# Designing a minibinder for V-type ATP synthase subunit F

The surface this binder covers is broad, mostly helical and rich in hydrophobic side chains, with several lysines and an arginine among them. It belongs to V-type ATP synthase subunit F from a Thermoprotei archaeon, and the binder is a 90-residue protein of three helices.

Target sequence: MLVDMLASLAGKFKNKLYSIMAGGILKVVFIGDKDTVTAFRLIGIEGIVVNSPSEMESRLSEVIRERKDVGLILLSDYYATDLMERINELRLKFAIPAITIVPSRRSRGEFKVDYKEVIKSALGLKV

Starting design: SKENEEVIELLKELIEEAEEAGNEKEREILEKLLELFKAKEEFMDELDEIGEKYGIRDSEEYLIVKEDMLALFQAVFFFLVNELKRVRAQ

Predicted complex (target, then binder):
Amino acid sequence: MLVDMLASLAGKFKNKLYSIMAGGILKVVFIGDKDTVTAFRLIGIEGIVVNSPSEMESRLSEVIRERKDVGLILLSDYYATDLMERINELRLKFAIPAITIVPSRRSRGEFKVDYKEVIKSALGLKV
Amino acid sequence: SKENEEVIELLKELIEEAEEAGNEKEREILEKLLELFKAKEEFMDELDEIGEKYGIRDSEEYLIVKEDMLALFQAVFFFLVNELKRVRAQ
Repeated sequence: MLVDMLASLAGKFKNKLYSIMAGGILKVVFIGDKDTVTAFRLIGIEGIVVNSPSEMESRLSEVIRERKDVGLILLSDYYATDLMERINELRLKFAIPAITIVPSRRSRGEFKVDYKEVIKSALGLKV
Repeated sequence: SKENEEVIELLKELIEEAEEAGNEKEREILEKLLELFKAKEEFMDELDEIGEKYGIRDSEEYLIVKEDMLALFQAVFFFLVNELKRVRAQ
């Protein structure tokens, strides 16, 4: 009963998120832990399961080189924190795809985002 | 939430400005961002209602759903921001 209600609510929200993204020009790929990949696959985001930082780096590089249809790569923070120098190198070298780190279930954690500031910055507006 | 409402108000202002300037591609992405934050507000309102009615705000299942869905929200947000940056750079 309660688990079914929570699953129904999550499904409704996931469907809405998918609808919003479906008009995008380029695809999104998530690279990370199995649990988080499973969640992203439910909203139609392609996911690549990795089990180590070394594996994440390998798959990240592969997607950048081989997937011209990918505009955004999402990385689980579970492994990405060990790769920050490499990620920053890739961000400087490639304008596309964008690389974003998202929280995993393990971190429970907090990439606190100032959404107004990010939107204003994208438009070149003064804070 | 108050923070969410402030973002919605900002987006409404930015949409009007894009319309007045004739920036149709920019306006379309801002409309998607507005839709995204409205969807977040609806999700959080419904989740809060379930949490209050059944007293489960501290339960593992409730917290997992909340955190996973907000992480997915954030991913979609950055996707749209990336699209906005690309349209702006053109």

All structures and outcomes here are computed, so even a plausible effect on binding is a prediction, not a measurement.

At the outset, binder helix 1 lies along the target's stretch from Lys116 to Leu123, helix 2 follows the target's N-terminal region, and helix 3 touches both. Every edit is to the binder. Each design is built on and compared with the working design, the best so far, which is initially the starting design.

## Design 1

Is the Glu26→Ala + Ile64→Thr variant predicted to be a stronger binder?

Result: No, it should bind about as well. In helix 2, Glu26 rests against target Leu123, whereas alanine makes no lasting contact. In helix 3, Ile64 packs against target Arg105, while the smaller threonine only grazes Arg105 and Arg108. Neither original contact seems essential, and the working design stays.

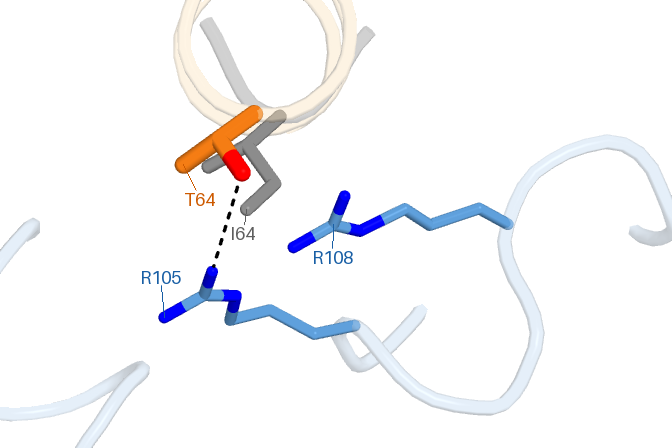
Ile64→Thr near target Arg105 and Arg108, with the old side chain in gray, the new one in orange and target residues in blue. Here and below, any dashes link polar atoms that lie close in one sampled model; the text goes by what most predictions agree on, which may be fewer bonds.

## Design 2

Might the Tyr54→Phe + Glu61→Lys variant be expected to bind more poorly?

Result: No; binding should be similar. Phenylalanine in helix 2 covers target Leu2 and Met5 as tyrosine does, suggesting that the hydroxyl adds little. In helix 3, Lys61 settles against target Val3 and Leu6, which glutamate only brushes. Neither edit is kept.

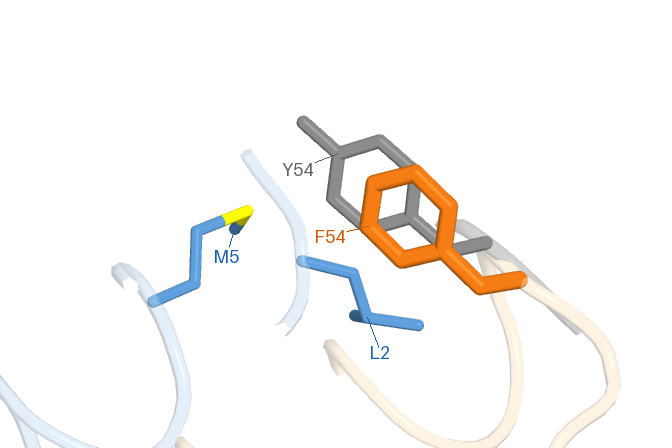
Tyr54→Phe beside target Leu2 and Met5.

## Design 3

Should I prioritize Glu3→Asp when choosing which binders to make?

Result: There is no particular reason to; predicted binding is unchanged. Glu3, early in helix 1, hardly reaches target Val113, and the shorter aspartate has no stable partner. There is little here to lose, and Glu3 stays.

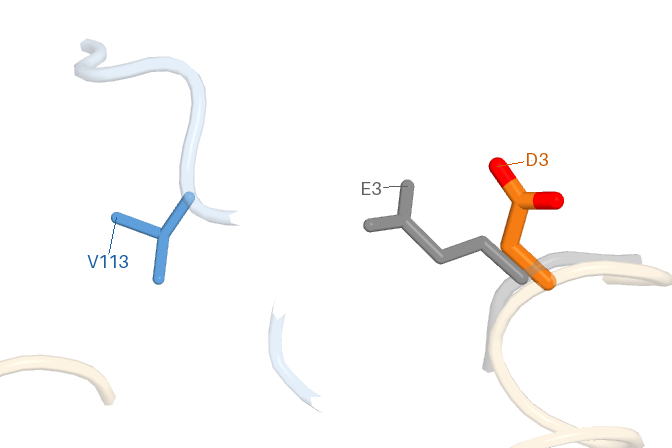
Glu3→Asp near target Val113.

## Design 4

Does Leu14→Phe + Phe73→His give a stronger predicted binder?

Result: No, it is modelled to bind about as well. Leu14 in helix 1 touches target Leu123, and the larger phenylalanine also reaches Ile119, Lys120 and Leu125. In helix 3, histidine preserves the contacts of Phe73 with target Phe13 and Tyr115. The wider coverage brings no net gain, so neither edit is adopted.

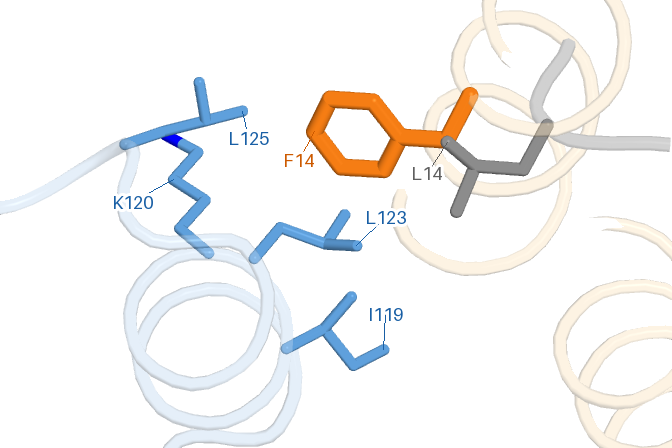
Leu14→Phe with target Ile119, Lys120, Leu123 and Leu125.

## Design 5

Might the Asp68→Ala variant be expected to bind more poorly?

Result: No; it should bind far better. Asp68 in helix 3 forms a salt bridge with target Arg105. Alanine gives that up and nestles against target Ala39, Phe40 and Ile43, while binder Ile64 gains contact with target Ala39 and Leu42.

Burying a carboxylate against nonpolar groups is costly, so the likely explanation is that aspartate holds helix 3 off this hydrophobic patch, while a methyl group lets it settle. This becomes the working design.

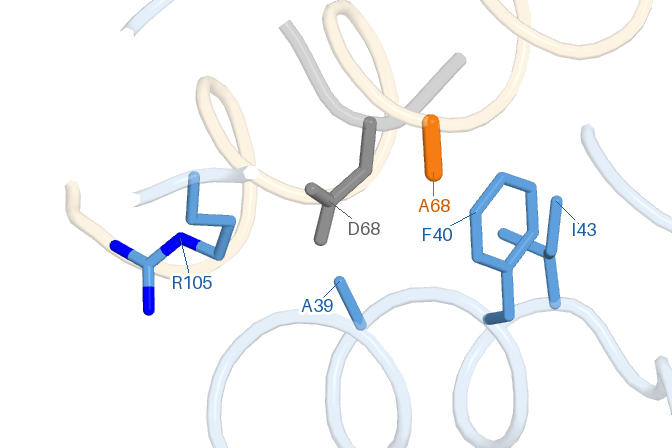
Asp68→Ala with target Ala39, Phe40, Ile43 and Arg105.

## Design 6

Should I put Leu10→Ala + Glu61→Asn high on my list to make?

Result: Not particularly; expected binding stays level. Leu10 in helix 1 lies against target Lys116 and Lys120, and alanine retains only Lys116. Asn61 skims target Val3, Leu6 and Leu42, where glutamate packs against Val3. Binder Glu6 also loses its salt bridge to target Lys116, so these contacts appear to have some slack. The edits are set aside.

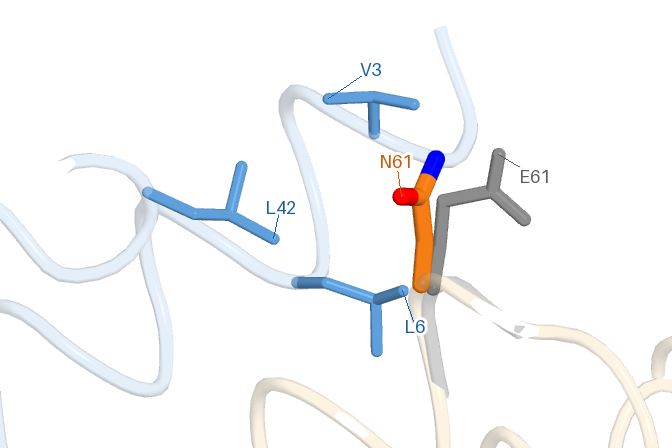
Glu61→Asn near target Val3, Leu6 and Leu42.

## Design 7

Is the Ala39→Val + Ala75→Ile variant predicted to be a stronger binder?

Result: No, it is predicted to be weaker. In helix 2, binder Ala39 touches target Phe13, and valine extends to Lys16 and Leu17 as well. In helix 3, isoleucine exchanges the contact of Ala75 with target Thr100 for Leu74 and Val102.

Meanwhile, binder Ala68 loses target Ala39, and binder Phe73 loses target Phe13. The added bulk may push neighbors out of place, and β-branched residues also suit helices less well than alanine. Either edit or both could be responsible, and both are dropped.

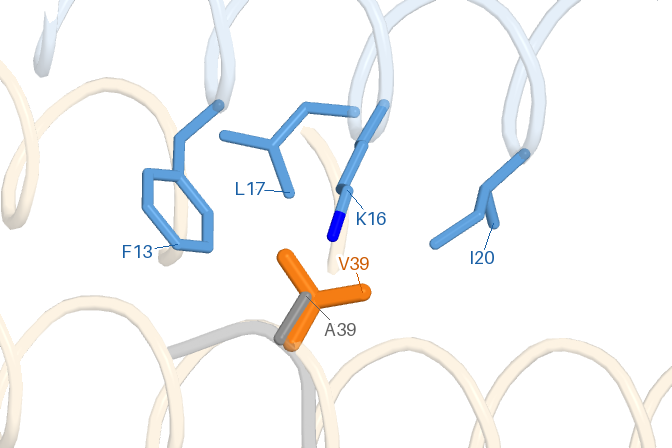
Binder Ala39→Val with target Phe13, Lys16, Leu17 and Ile20.

## Design 8

Might Gln74→Arg be expected to weaken binding?

Result: No; binding should be much the same. Gln74 in helix 3 rests on target Val113, while arginine lies against Phe111 and Tyr115 instead. Arginine often pairs well with aromatic rings, but here the exchange appears even. Gln74 remains.

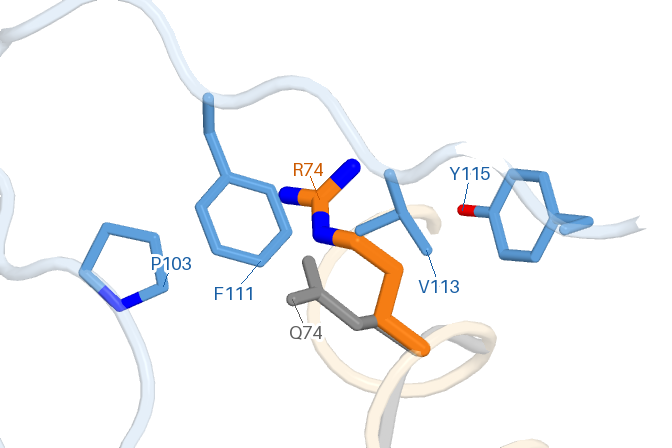
Gln74→Arg with target Pro103, Phe111, Val113 and Tyr115.

## Design 9

Should I prioritize Lys32→Arg + Ile64→Met when choosing which binders to make?

Result: Yes, prioritize it; predicted binding rises. Lys32 in helix 2 leans on target Ile20, whereas arginine hydrogen-bonds to the backbone of Ile20 and Met21. Met64 keeps the contacts of isoleucine with target Ala39, Leu42 and Arg105 and adds Thr38.

Arginine's guanidinium group suits exposed backbone carbonyls, and flexible methionine may follow the hydrophobic patch more closely. Both are plausible contributors, but neither is tested alone. Both enter the working design.

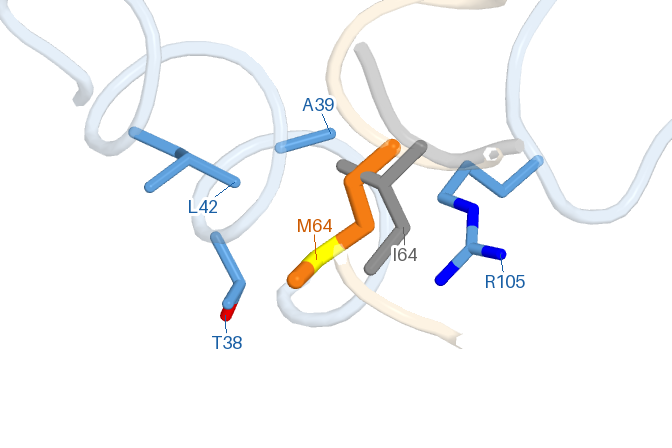
Ile64→Met with target Thr38, Ala39, Leu42 and Arg105.

## Design 10

Is the Tyr62→His variant a stronger binder in the predictions?

Result: No, it should bind about as well. Tyr62 in helix 3 packs against target Leu6, which the smaller histidine only grazes. Binder Val65 loses Leu6 too, while binder Glu35 replaces Glu42 as the salt-bridge partner of target Lys16. The large ring seems dispensable, though the working design keeps it.

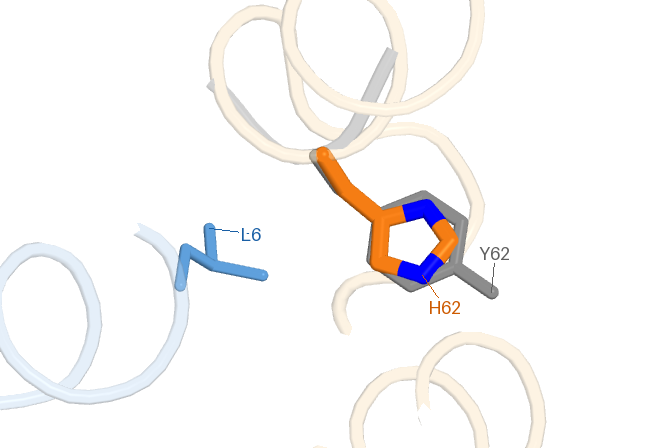
Tyr62→His near target Leu6.

## Design 11

Might the Phe79→Tyr variant be expected to bind more poorly?

Result: No; similar binding is expected. Either ring at this helix 3 position sits against target Met21 and Ala98. The added hydroxyl seems to be accommodated without finding a hydrogen-bond partner on the target. Phe79 is retained.

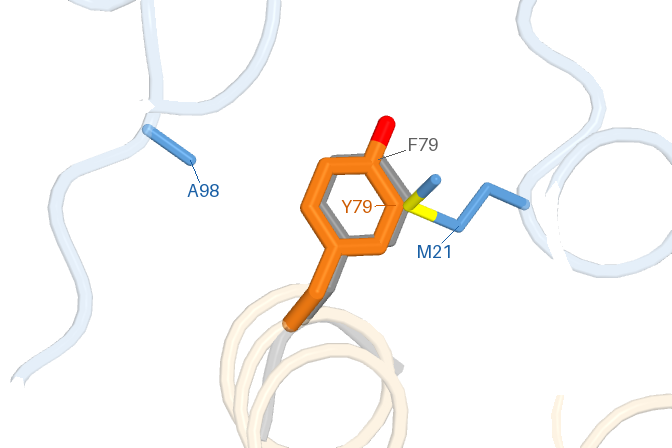
Phe79→Tyr beside target Met21 and Ala98.

## Design 12

Should I give priority to Glu16→Lys + Glu35→Ala?

Result: Nothing argues for it; computed binding is unchanged. Position 16 in binder helix 1 makes no sustained target contact with either charge. In helix 2, alanine touches target Ile20 as Glu35 does, so that contact apparently needs no long, charged side chain. Neither edit is carried forward.

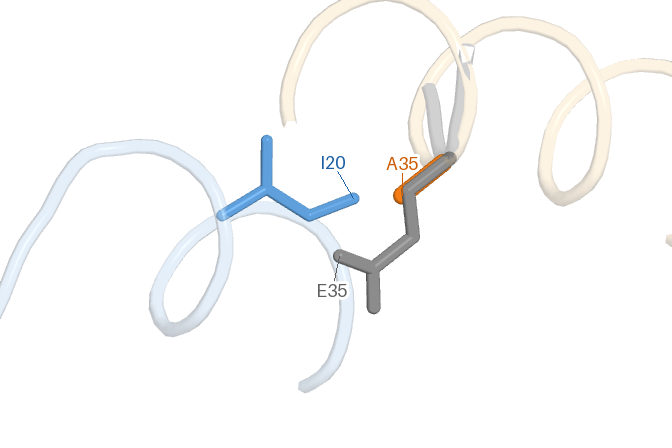
Glu35→Ala beside target Ile20.

## Design 13

Is the Ala39→Gly variant predicted to be a stronger binder?

Result: No, it is expected to bind about as well. In the current working design, binder Ala39 only brushes target Phe13 and Ile20, and glycine brushes Phe13 alone. The methyl group seems to contribute little, though this does not reveal whether valine is the problem in design 7. Alanine stays.

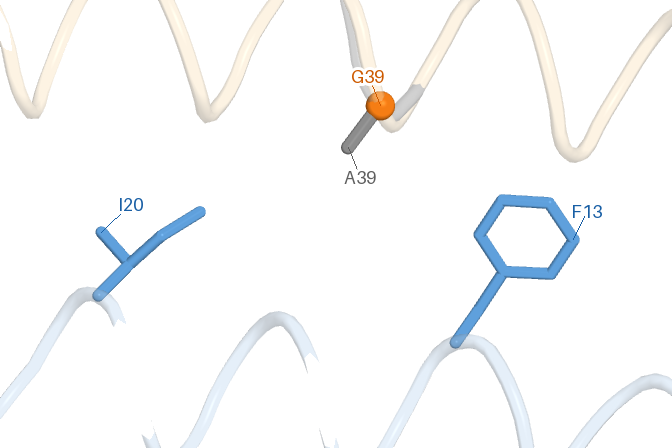
Binder Ala39→Gly near target Phe13 and Ile20.

## Design 14

Might Gln74→Met be expected to make binding poorer?

Result: No; binding should be comparable. Methionine keeps glutamine's contact with target Val113 and adds Val102 and Phe111. A nonpolar chain suits these neighbors, yet the extra contacts bring no advantage. Position 74 seems tolerant of polar, charged and hydrophobic side chains, and it remains glutamine.

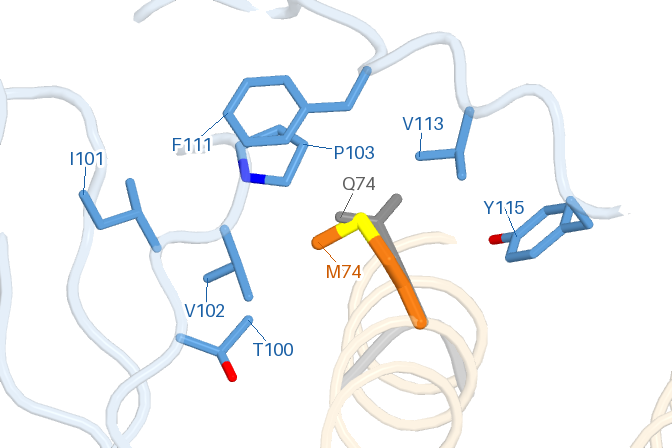
Gln74→Met among target residues including Val102, Phe111 and Val113.

## Design 15

Should I prioritize Glu67→Gln + Arg88→Lys?

Result: There is no special reason to; predicted binding holds steady. In helix 3, the salt bridge from Glu67 to target Arg105 becomes a hydrogen bond from glutamine. Near the end of that helix, Lys88 still packs against target Leu123 but lacks arginine's hydrogen bond to its backbone. Neither original interaction looks decisive, and the working design stands.

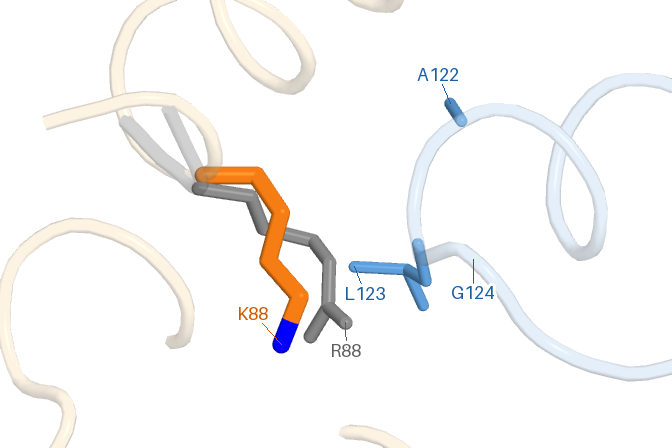
Arg88→Lys near target Ala122, Leu123 and Gly124.

## Design 16

Is the Glu35→Ile + Phe78→Tyr variant modelled as a stronger binder?

Result: No, it should bind about equally well. Isoleucine meets target Ile20, as glutamate and alanine do at position 35. Phe78 in helix 3 spans target Val113 and Val118, while tyrosine holds only Val113. The pair is not taken up.

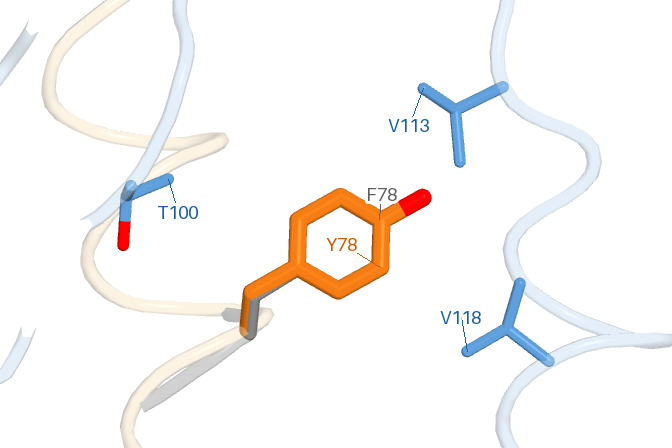
Phe78→Tyr with target Thr100, Val113 and Val118.

## Design 17

Might the Phe73→Glu variant be expected to bind more poorly?

Result: No; binding should be similar. Phe73 packs against target Tyr115, and glutamate hydrogen-bonds to that tyrosine instead. Having a polar partner may explain why a carboxylate is tolerated in place of a ring. Phe73 stays in the working design.

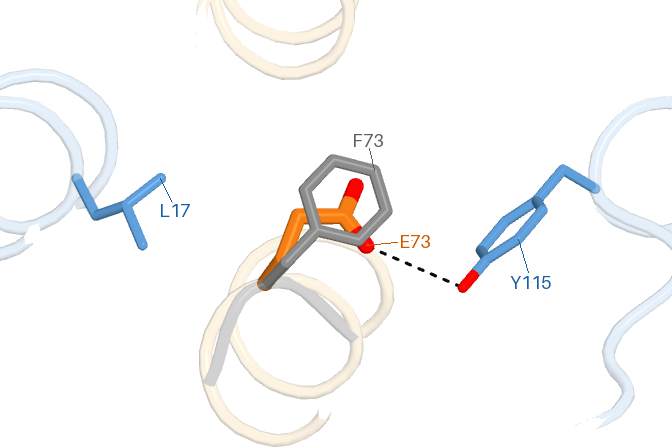
Phe73→Glu near target Leu17 and Tyr115.

## Design 18

Should I favor Phe78→Tyr + Leu84→Met when choosing what to make?

Result: Not especially; expected binding is unchanged. Tyr78 again keeps target Val113 and loses Val118. Further along helix 3, methionine covers target Leu123 as Leu84 does, one hydrophobic chain standing in for another. Neither edit is kept.

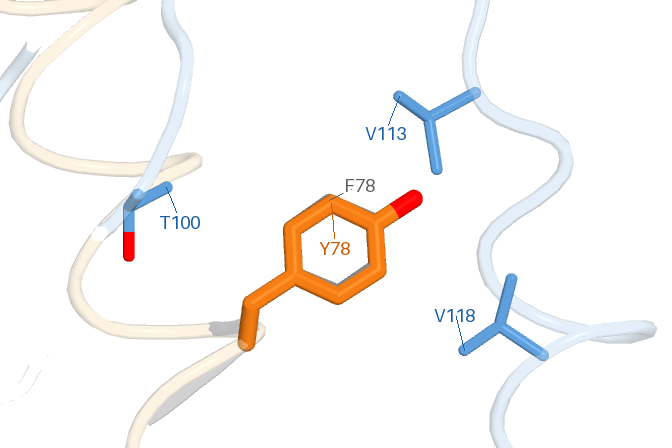
Phe78→Tyr near target Thr100, Val113 and Val118.

## Design 19

Is the Glu46→Asp variant predicted to be a stronger binder?

Result: No, it should bind about as well. Glu46 in helix 2 lies against target Leu9 and Phe13 and forms a salt bridge with Lys12. The shorter aspartate keeps only Leu9, but binder Glu42 switches from target Lys16 to Lys12, which may compensate. Glu46 is retained.

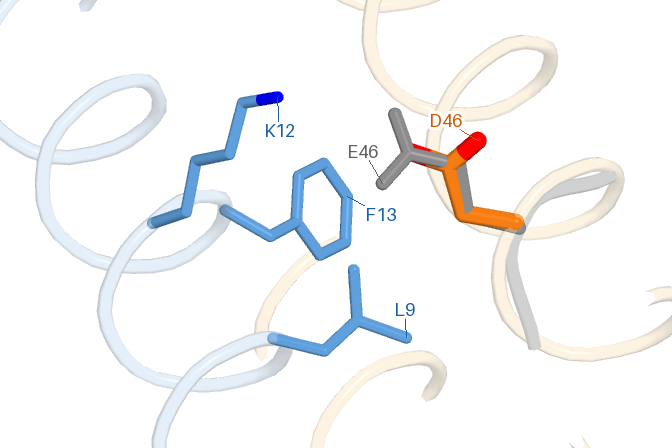
Glu46→Asp with target Leu9, Lys12 and Phe13.

## The final design

The best overall is design 9, which carries Lys32→Arg + Ile64→Met + Asp68→Ala. It is predicted to bind far better than the starting design, with a confidently modelled interface.

Final sequence: SKENEEVIELLKELIEEAEEAGNEKEREILERLLELFKAKEEFMDELDEIGEKYGIRDSEEYLMVKEAMLALFQAVFFFLVNELKRVRAQ

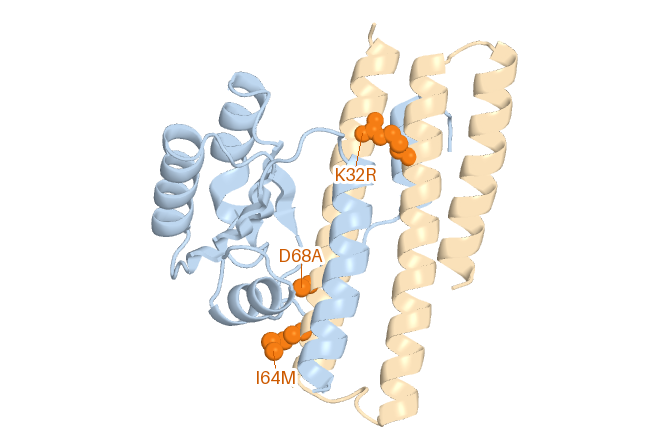
The whole final complex, with the target in pale blue, the binder in pale orange and the side chains that differ from the start as orange spheres.

## What this target wants from a binder

Above all, the predictions favor a small nonpolar side chain at binder position 68, against target Ala39, Phe40 and Ile43. They also favor, as a pair, methionine at 64 beside that patch and arginine at 32 to bond with the backbone of target Ile20 and Met21.

Hydrophobic side chains carry much of the remaining modelled interface. Binder Phe43, Leu47, Ile50 and Met69 cover the target's N-terminal region, Leu72 and Val76 meet target Leu17 and Met21, and Leu11, Phe77 and Val81 meet target Val118 or Ile119. None of these is edited, so their role is inferred from contacts alone. Either phenylalanine or tyrosine serves at binder positions 54, 78 and 79, while positions 35, 61, 73 and 74 accept varied chemistry.

The predictions argue against aspartate at 68, despite its salt bridge, and against enlarging binder Ala39 and Ala75 together to valine and isoleucine. Elsewhere, added contacts and rearranged salt bridges generally leave predicted binding level, so a close nonpolar fit along helix 3 appears to be the feature most worth preserving.